# A nanobody against a HicB-like antitoxin domain: design review

The nanobody covered a surface formed mainly by β-strands and adjoining loops on its target, a HicB-like antitoxin domain-containing protein from the Microgenomates group. This surface combined exposed backbone, hydrophobic side chains and charges of both signs.

Target sequence: MKTSILRYNVIIRKENRTFIAYVPSLGISDFGKTLEEAKRHVREAITCHIEGLIKTATEVPPPDAEEYYISYAEIPVPAGIKFAF

Starting nanobody: QVQLQESGGGLVQAGGSLRLSCAASGTTSSIMLMGWYRQAPGKEREFVATIYSRGYIEYADSVKGRFTISRDNAKNTVYLQMNSLKPEDTAVYYCAVQLYTGWGNKYWGQGTQVTVSS

Modelled complex:
Amino acid sequence: MKTSILRYNVIIRKENRTFIAYVPSLGISDFGKTLEEAKRHVREAITCHIEGLIKTATEVPPPDAEEYYISYAEIPVPAGIKFAF
Amino acid sequence: QVQLQESGGGLVQAGGSLRLSCAASGTTSSIMLMGWYRQAPGKEREFVATIYSRGYIEYADSVKGRFTISRDNAKNTVYLQMNSLKPEDTAVYYCAVQLYTGWGNKYWGQGTQVTVSS
């Protein structure tokens, strides 16, 4: 039997000088000092996470769809509103 | 639900030192980062320092060389040693934690006041 390839989307944001990678479908994150390091670390984290699910006979989340769109919305608000952090 | 308990703030003369502590509880998930932010009156919350689970440490330029962040993994506690304090360091200091799991968001403490008199 051959291996299968699973695709999970990764969203990466820069915080100061560090890159934080987030995997929405798995609910996991990792980080790197460069974009490429963050990609590598999160790939390793995904692999470890999936292997753990398999070992515990836990359902593995299905791979993400090939067409995936990310957008933004800009909402005007009164000045000086208080943010929850 | 992650809970953060900050301590160590207070009033200190310029040139003095303070040590802040923040203990995280209420989670079985591994903590990816623990850090400190601060907010002075009338200003936006700003980054101070972060320590990551793999030992990487990042400081804001304004505090580098004066502040030292450290972490006790057994206690899920982060510390901020603040030396050579200046009046400009006066702010509410907030502890922040991000897990490897969840929504990719940070959890925040209620803050501890640091006041540096000239």
């Amino acid at each position: 039997m051959k291996t299968s390839i699973l695709r999970y989307n990764v969203i990466i944001r820069k915080e100061n000088r560090t890159f934080i990678a987030y995997v929405p479908s798995l609910g996991i994150s990792d980080f790197g000092k460069t974009l490429e390091e963050a990609k590598r670390h999160v790939r390793e984290a995904i692999t470890c996470h999936i292997e753990g699910l398999i070992k515990t006979a836990t359902e593995v989340p299905p791979p993400d769809a090939e067409e995936y769109y990310i957008s933004y919305a800009e909402i005007p608000v009164p000045a000086g509103i208080k943010f929850a952090f | 639900q992650v809970q953060l308990q900050e301590s160590g703030g207070g009033l200190v003369q310029a040139g003095g030192s303070l040590r802040l502590s923040c203990a995280a509880s209420g989670t079985t998930s591994s903590i990816m980062l623990m850090g400190w932010y601060r907010q002075a009156p009338g200003k936006e919350r700003e980054f101070v320092a972060t320590i990551y689970s793999r030992g990487y440490i990042e400081y804001a330029d304004s505090v580098k060389g004066r502040f030292t962040i450290s972490r006790d993994n057994a206690k899920n506690t982060v510390y901020l040693q603040m030396n050579s304090l200046k009046p400009e360091d006066t702010a509410v200091y907030y502890c922040a934690v991000q897990l490897y799991t969840g929504w990719g968001n940070k959890y925040w403490g209620q803050g501890t006041q640091v006041t540096v008199s000239s």

Residues are numbered sequentially along each chain, without an antibody numbering scheme. At the start, the binder's CDR1 and CDR2 loops gathered around target F31, CDR2 also reached target R17, and CDR3 ran alongside target G27 and S29. All structures and binding effects here were computed, and experiments might show something different.

## 1. Y100→I

Making Y100→I in the starting nanobody lowered predicted binding. In CDR3, Y100 had formed a backbone-to-backbone hydrogen bond with target S29 and rested against target D30. The mutant could not be placed reliably on the target. Isoleucine, branched close to the backbone, may have fitted this spot less well than a flat ring. The starting design remained the current lead.

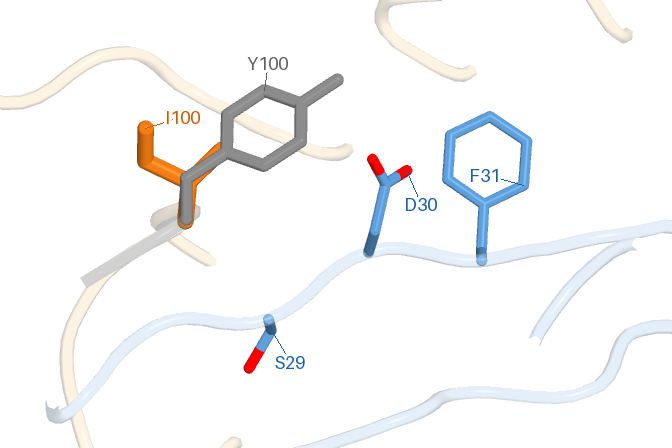
Y100→I beside target S29, D30 and F31, with the old side chain gray, the new one orange and target residues blue. Throughout, dashed lines are the polar contacts of just the one model drawn; the description keeps to bonds found in a majority of the models.

## 2. L99→I

The complex bearing L99→I was predicted to be looser than that of the current lead. This CDR3 leucine had only grazed target S29, and the mutant had no dependable binding geometry, so the contacts did not explain the loss. An effect on loop shape was possible.

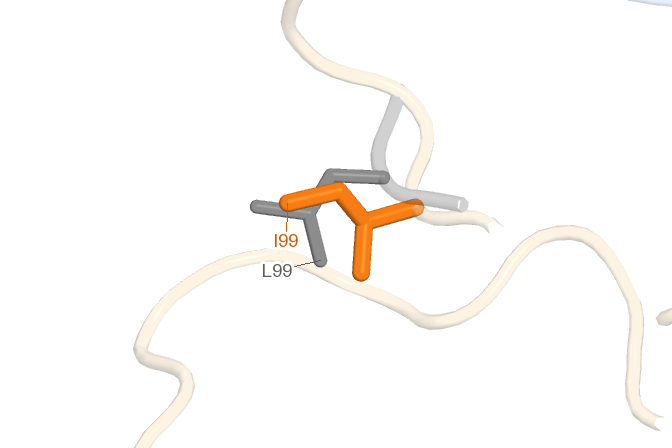
L99→I, with no target residue near enough to be drawn.

## 3. G102→T

Taken on its own, G102→T appeared neutral for predicted binding and was not kept. The CDR3 glycine had used its backbone to hydrogen-bond with target Y22 and the backbone of target G27, whereas threonine only brushed target Y22 and S29. Binder G104 also lost its bond to target R13.

New contacts may have compensated: binder Y37 bonded to target E15, the backbone of binder Y100 added a bond to target S29, and binder W103 settled against target I11.

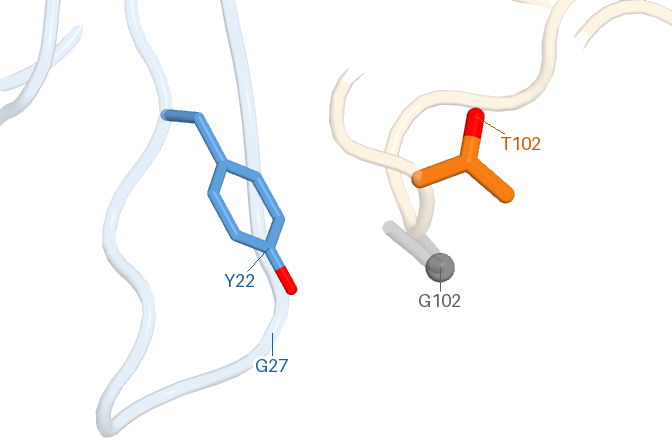
G102→T beside target Y22 and G27.

## 4. Y56→S

The Y56→S mutant was expected to associate with the target less readily than the current lead. The CDR2 tyrosine had lain across target T18, F31 and K33. No reliable pose emerged with serine, which was probably too small to cover the same surface.

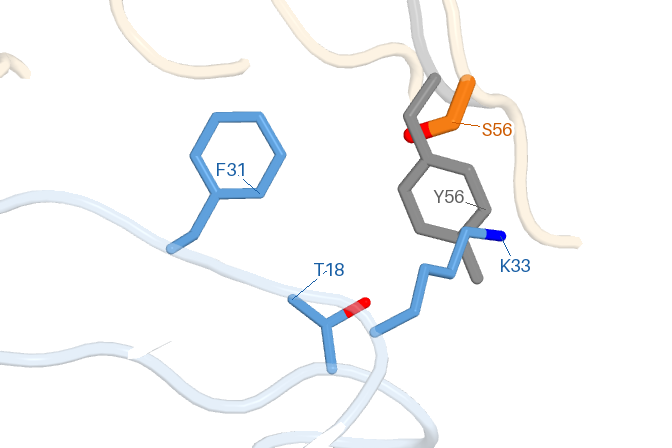
Y56→S with target T18, F31 and K33.

## 5. Y52→K

The Y52→K mutant was predicted to bind far less tightly than the current lead. Y52, also in CDR2, had packed against target T18 and F31, while the mutant's placement was uncertain. A flexible, charged lysine was probably a poor substitute for a ring beside the target's phenylalanine.

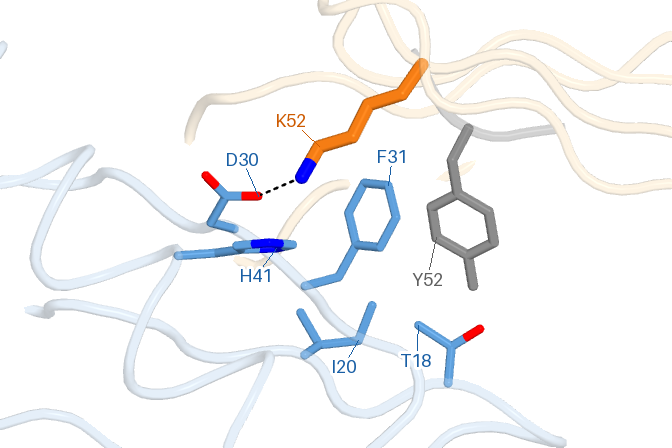
Y52→K among target T18, I20, D30, F31 and H41.

## 6. Y100→F

When Y100→F was made, predicted binding stayed about the same. Phenylalanine preserved both the backbone bond to target S29 and the packing against target D30, although hydrogen bonds from binder R54 to target H41 and from binder G102 to target Y22 disappeared. Together with the isoleucine result, this suggested that the ring mattered and its hydroxyl was dispensable. The current lead kept tyrosine.

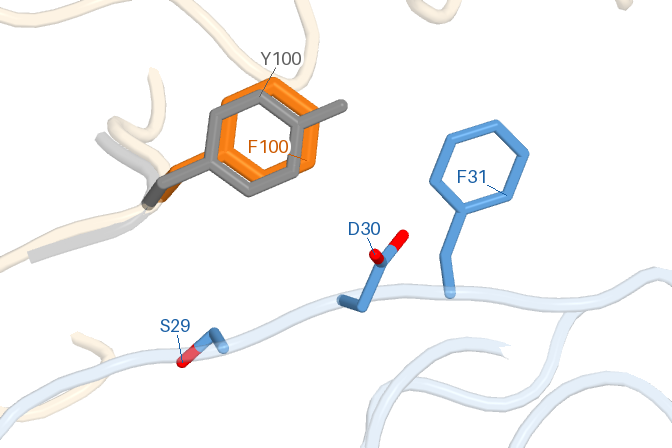
Y100→F next to target S29, D30 and F31.

## 7. M32→L, Y52→F and Y56→R

With M32→L, Y52→F and Y56→R together, the modelled complex was far looser than with the current lead. M32 in CDR1 had contacted target I20, S29, D30 and F31, and both tyrosines had also leaned on that F31. The mutant gave no trustworthy pose. Disruption of this shared packing was plausible, but the loss could not be assigned to any one mutation.

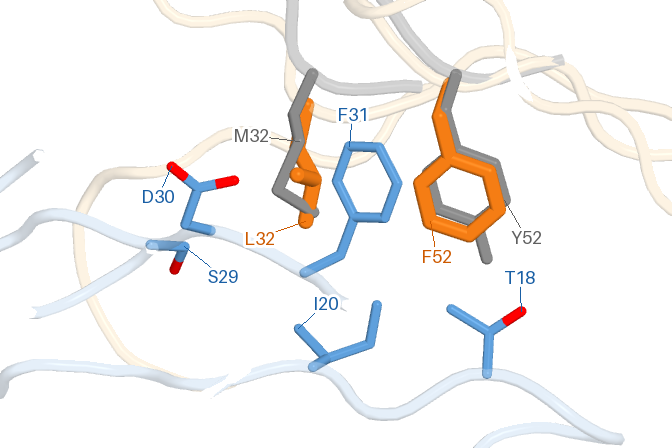
M32→L and Y52→F, laid onto the earlier design's pose, with target T18, I20, S29, D30 and F31.

## 8. T101→R

By itself, T101→R appeared to favor binding in the prediction. The CDR3 threonine had made only glancing contact with target G27 and I28. Arginine reached target H49, on a helix, and formed a hydrogen bond, so its length and polar tip probably helped.

Binder Q98 also gained a bond to target S29, and the backbone bond to target Y22 passed from binder G102 to W103. This mutant became the current lead.

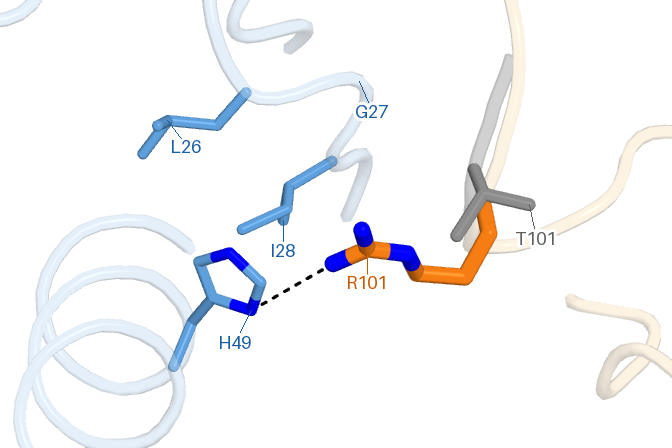
T101→R with target L26, G27, I28 and H49.

## 9. W103→K

Adding W103→K gave a mutant predicted to associate more readily than the current lead. Both tryptophan and lysine bonded to target Y22 through the CDR3 backbone, so the contacts left the gain unexplained. The large ring seemed unnecessary here, and K103 was carried forward with R101.

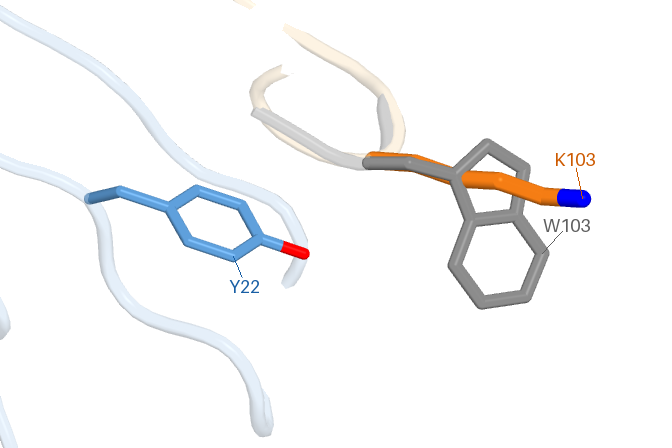
W103→K beside target Y22.

## 10. E58→D, L99→P and N105→D

The mutant combining E58→D, L99→P and N105→D was computed to bind more tightly than the current lead. In CDR2, E58 had packed against target R17 and hydrogen-bonded to its backbone and to target T18. The shorter aspartate kept those bonds, formed a salt bridge with target R17, and added packing and a hydrogen bond with target N16.

In CDR3, P99 only skimmed target S29, as leucine had, and position 105 made no lasting contact before or after. Elsewhere, binder Y37 bonded to target E15, and the backbone of binder Y59 to target R17. D58 offered the most visible explanation, but this mutant did not separate the contributions. All three mutations entered the current lead.

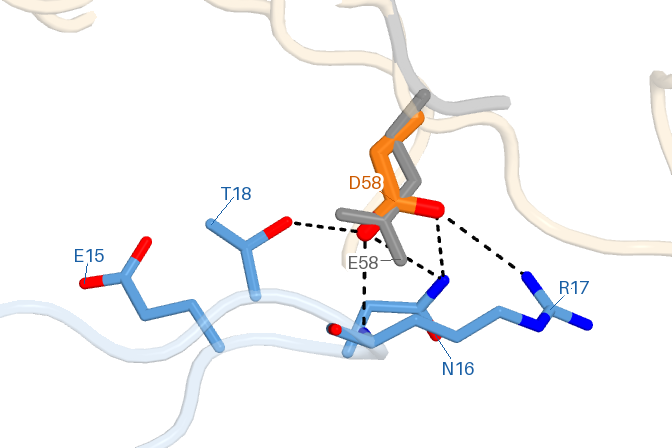
E58→D with target E15, N16, R17 and T18.

## 11. L33→K

Introducing L33→K into the binder sent predicted binding sharply down. The CDR1 leucine had made only marginal contact with target I20, and the mutant could not be positioned with confidence. So light a contact did not account for the loss, though lysine may have brought charge into a sheltered position or disturbed the loop's support.

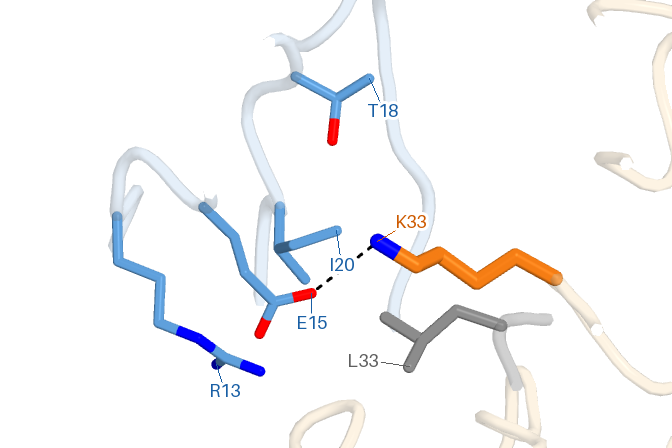
Binder L33→K near target R13, E15, T18 and I20.

## 12. Y59→F

The complex carrying Y59→F was predicted to be about as tight as that of the current lead. This CDR2 position bonded to target R17 through its backbone, which may explain why the hydroxyl could go. F59 retained that bond and added another to target N16.

Binder Y56 gained a hydrogen bond to target T18 and binder D58 packed against target R17, while binder R54 lost its salt bridge with target D30. The mutation was not retained.

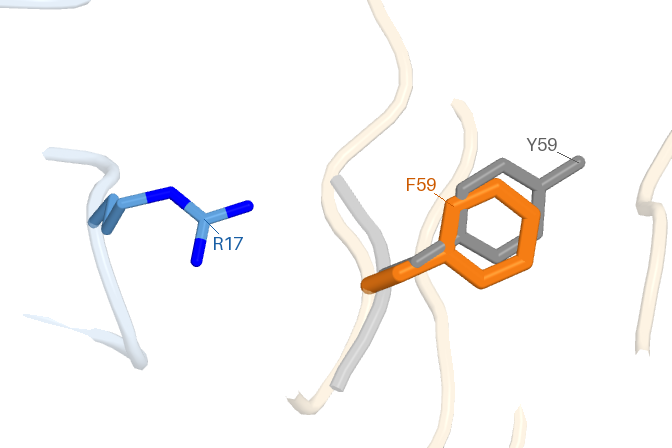
Y59→F beside target R17.

## 13. D58→N

In isolation, D58→N appeared to disfavor modelled binding strongly. Asparagine still hydrogen-bonded to target T18 and bonded to the backbone of target N16. However, it lost the packing against that N16, along with the salt bridge and backbone bond to target R17. Binder M32 regained contact with target I20.

Because the two side chains are nearly the same size, the result pointed to the negative charge facing the target's arginine as important. The current lead kept D58.

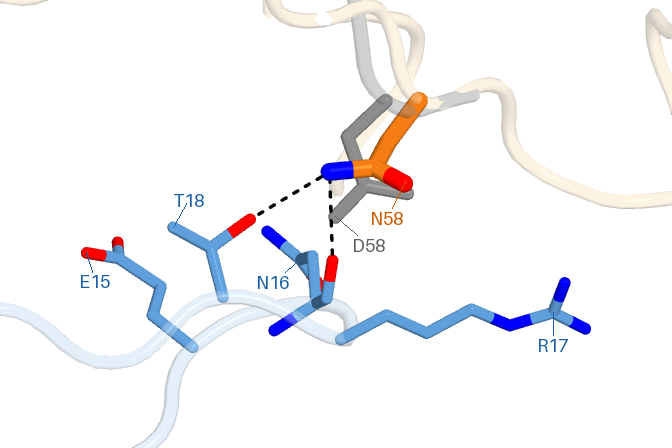
D58→N with target E15, N16, R17 and T18.

## 14. Y52→M, S53→D and P99→S

The mutant with Y52→M, S53→D and P99→S was expected to associate far less readily than the current lead. Binder Y52 had rested on target T18 and F31, whereas binder S53 and P99 had merely grazed target F31 and S29, respectively. No convincing pose remained. Losing the ring was a plausible cause, but the added charge or a more flexible CDR3 could also have contributed.

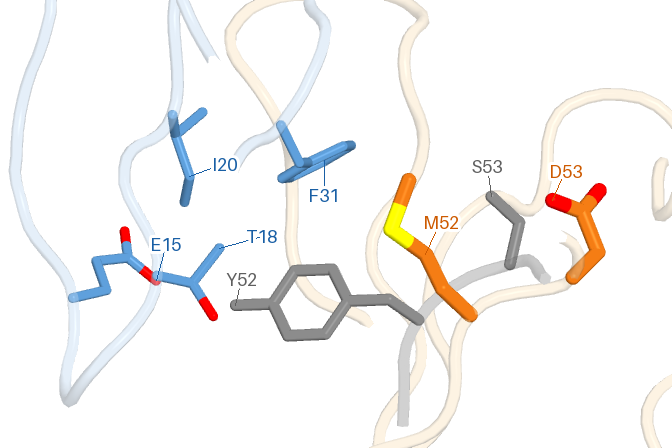
Y52→M and S53→D near target E15, T18, I20 and F31.

## 15. Y52→I, S53→I and R54→S

Bearing Y52→I, S53→I and R54→S, the nanobody was predicted to bind much less tightly than the current lead. This CDR2 stretch had supplied the ring against target T18 and F31, a light serine contact with that F31, and the salt bridge to target D30. The mutant's contacts could not be established. Two hydrophobic isoleucines apparently did not make up for what was removed, although individual effects remained unresolved.

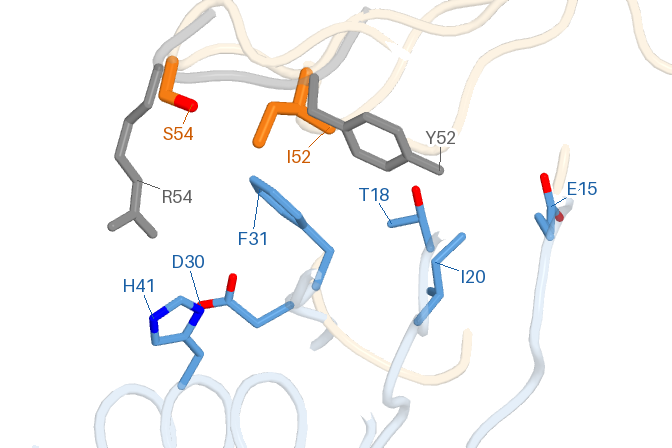
Y52→I and R54→S, laid onto the earlier design's pose, with target E15, T18, I20, D30, F31 and H41.

## 16. Y52→L

Making Y52→L alone in the current lead greatly reduced predicted binding. The tyrosine's packing against target T18 and F31 gave way to an uncertain pose. Since leucine is also hydrophobic, the site seemed to need something more specific, perhaps the breadth and flatness of an aromatic ring.

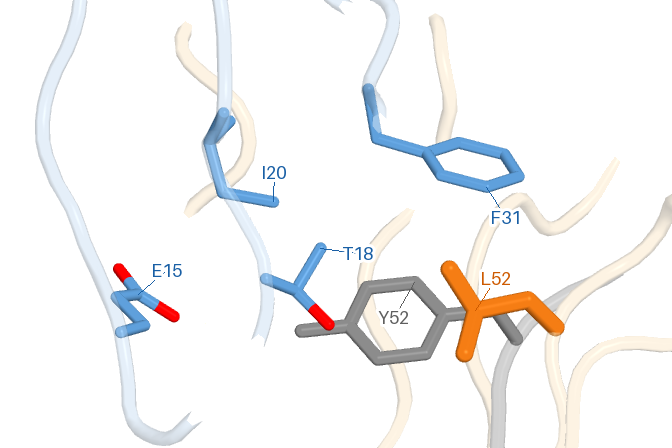
Y52→L beside target E15, T18, I20 and F31.

## 17. Y52→R

The complex with Y52→R was computed to be far looser than that of the current lead. No reliable arrangement replaced the tyrosine's contacts with target T18 and F31. Arginine has a flat tip that can stack on rings, but it fared poorly, as lysine and leucine had, again suggesting a close fit for tyrosine.

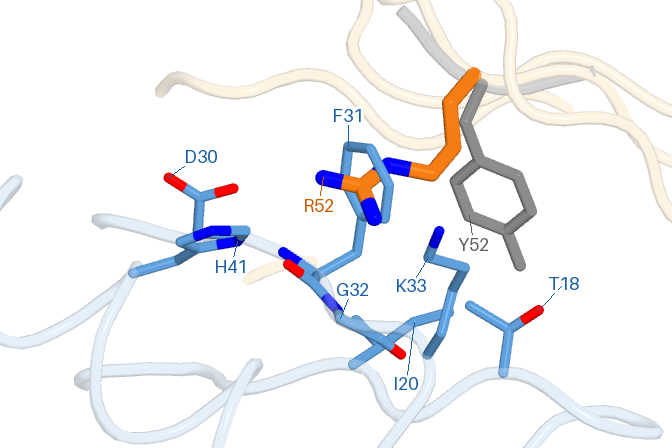
Y52→R, laid onto the earlier design's pose, with target residues including T18, I20, D30 and F31.

## The resulting design and what the predictions favored

The best design was mutant 10, which carried E58→D, L99→P, T101→R, W103→K and N105→D. Its predicted binding was far better than the starting nanobody's, and its interface was modelled with confidence.

Final sequence: QVQLQESGGGLVQAGGSLRLSCAASGTTSSIMLMGWYRQAPGKEREFVATIYSRGYIDYADSVKGRFTISRDNAKNTVYLQMNSLKPEDTAVYYCAVQPYRGKGDKYWGQGTQVTVSS

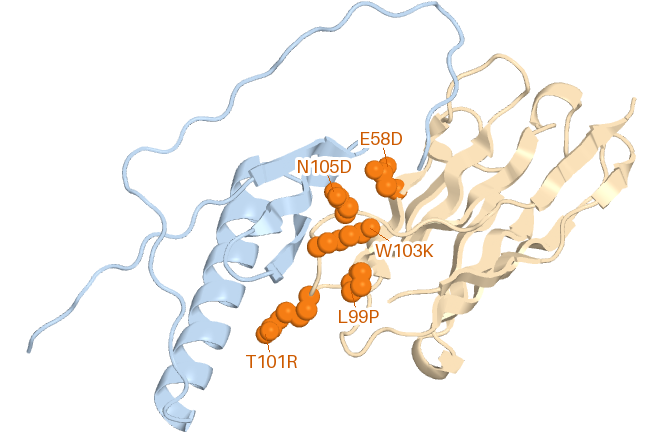
The whole final complex, with the target pale blue, the binder pale orange and side chains that differ from the start as orange spheres.

Around target F31, the predictions favored broad packing from binder Y52 and Y56, accompanied by M32, which was never changed alone. Facing target N16, R17 and T18, they favored an acidic side chain at binder position 58, with aspartate in the best design.

In CDR3, they favored an aromatic ring at position 100, whose backbone paired with target S29, and a long polar arginine at 101, which lay against target I28 and reached target H49. Lysine was preferred to tryptophan at binder position 103, while P99 and D105 were supported only as part of a combination. The hydroxyls of binder Y59 and Y100 appeared optional.

In the binder, the predictions argued against isoleucine at 99 or 100 and serine at 56. They argued most strongly against putting lysine at 33, neutralizing D58, or replacing Y52 with an aliphatic or positively charged side chain.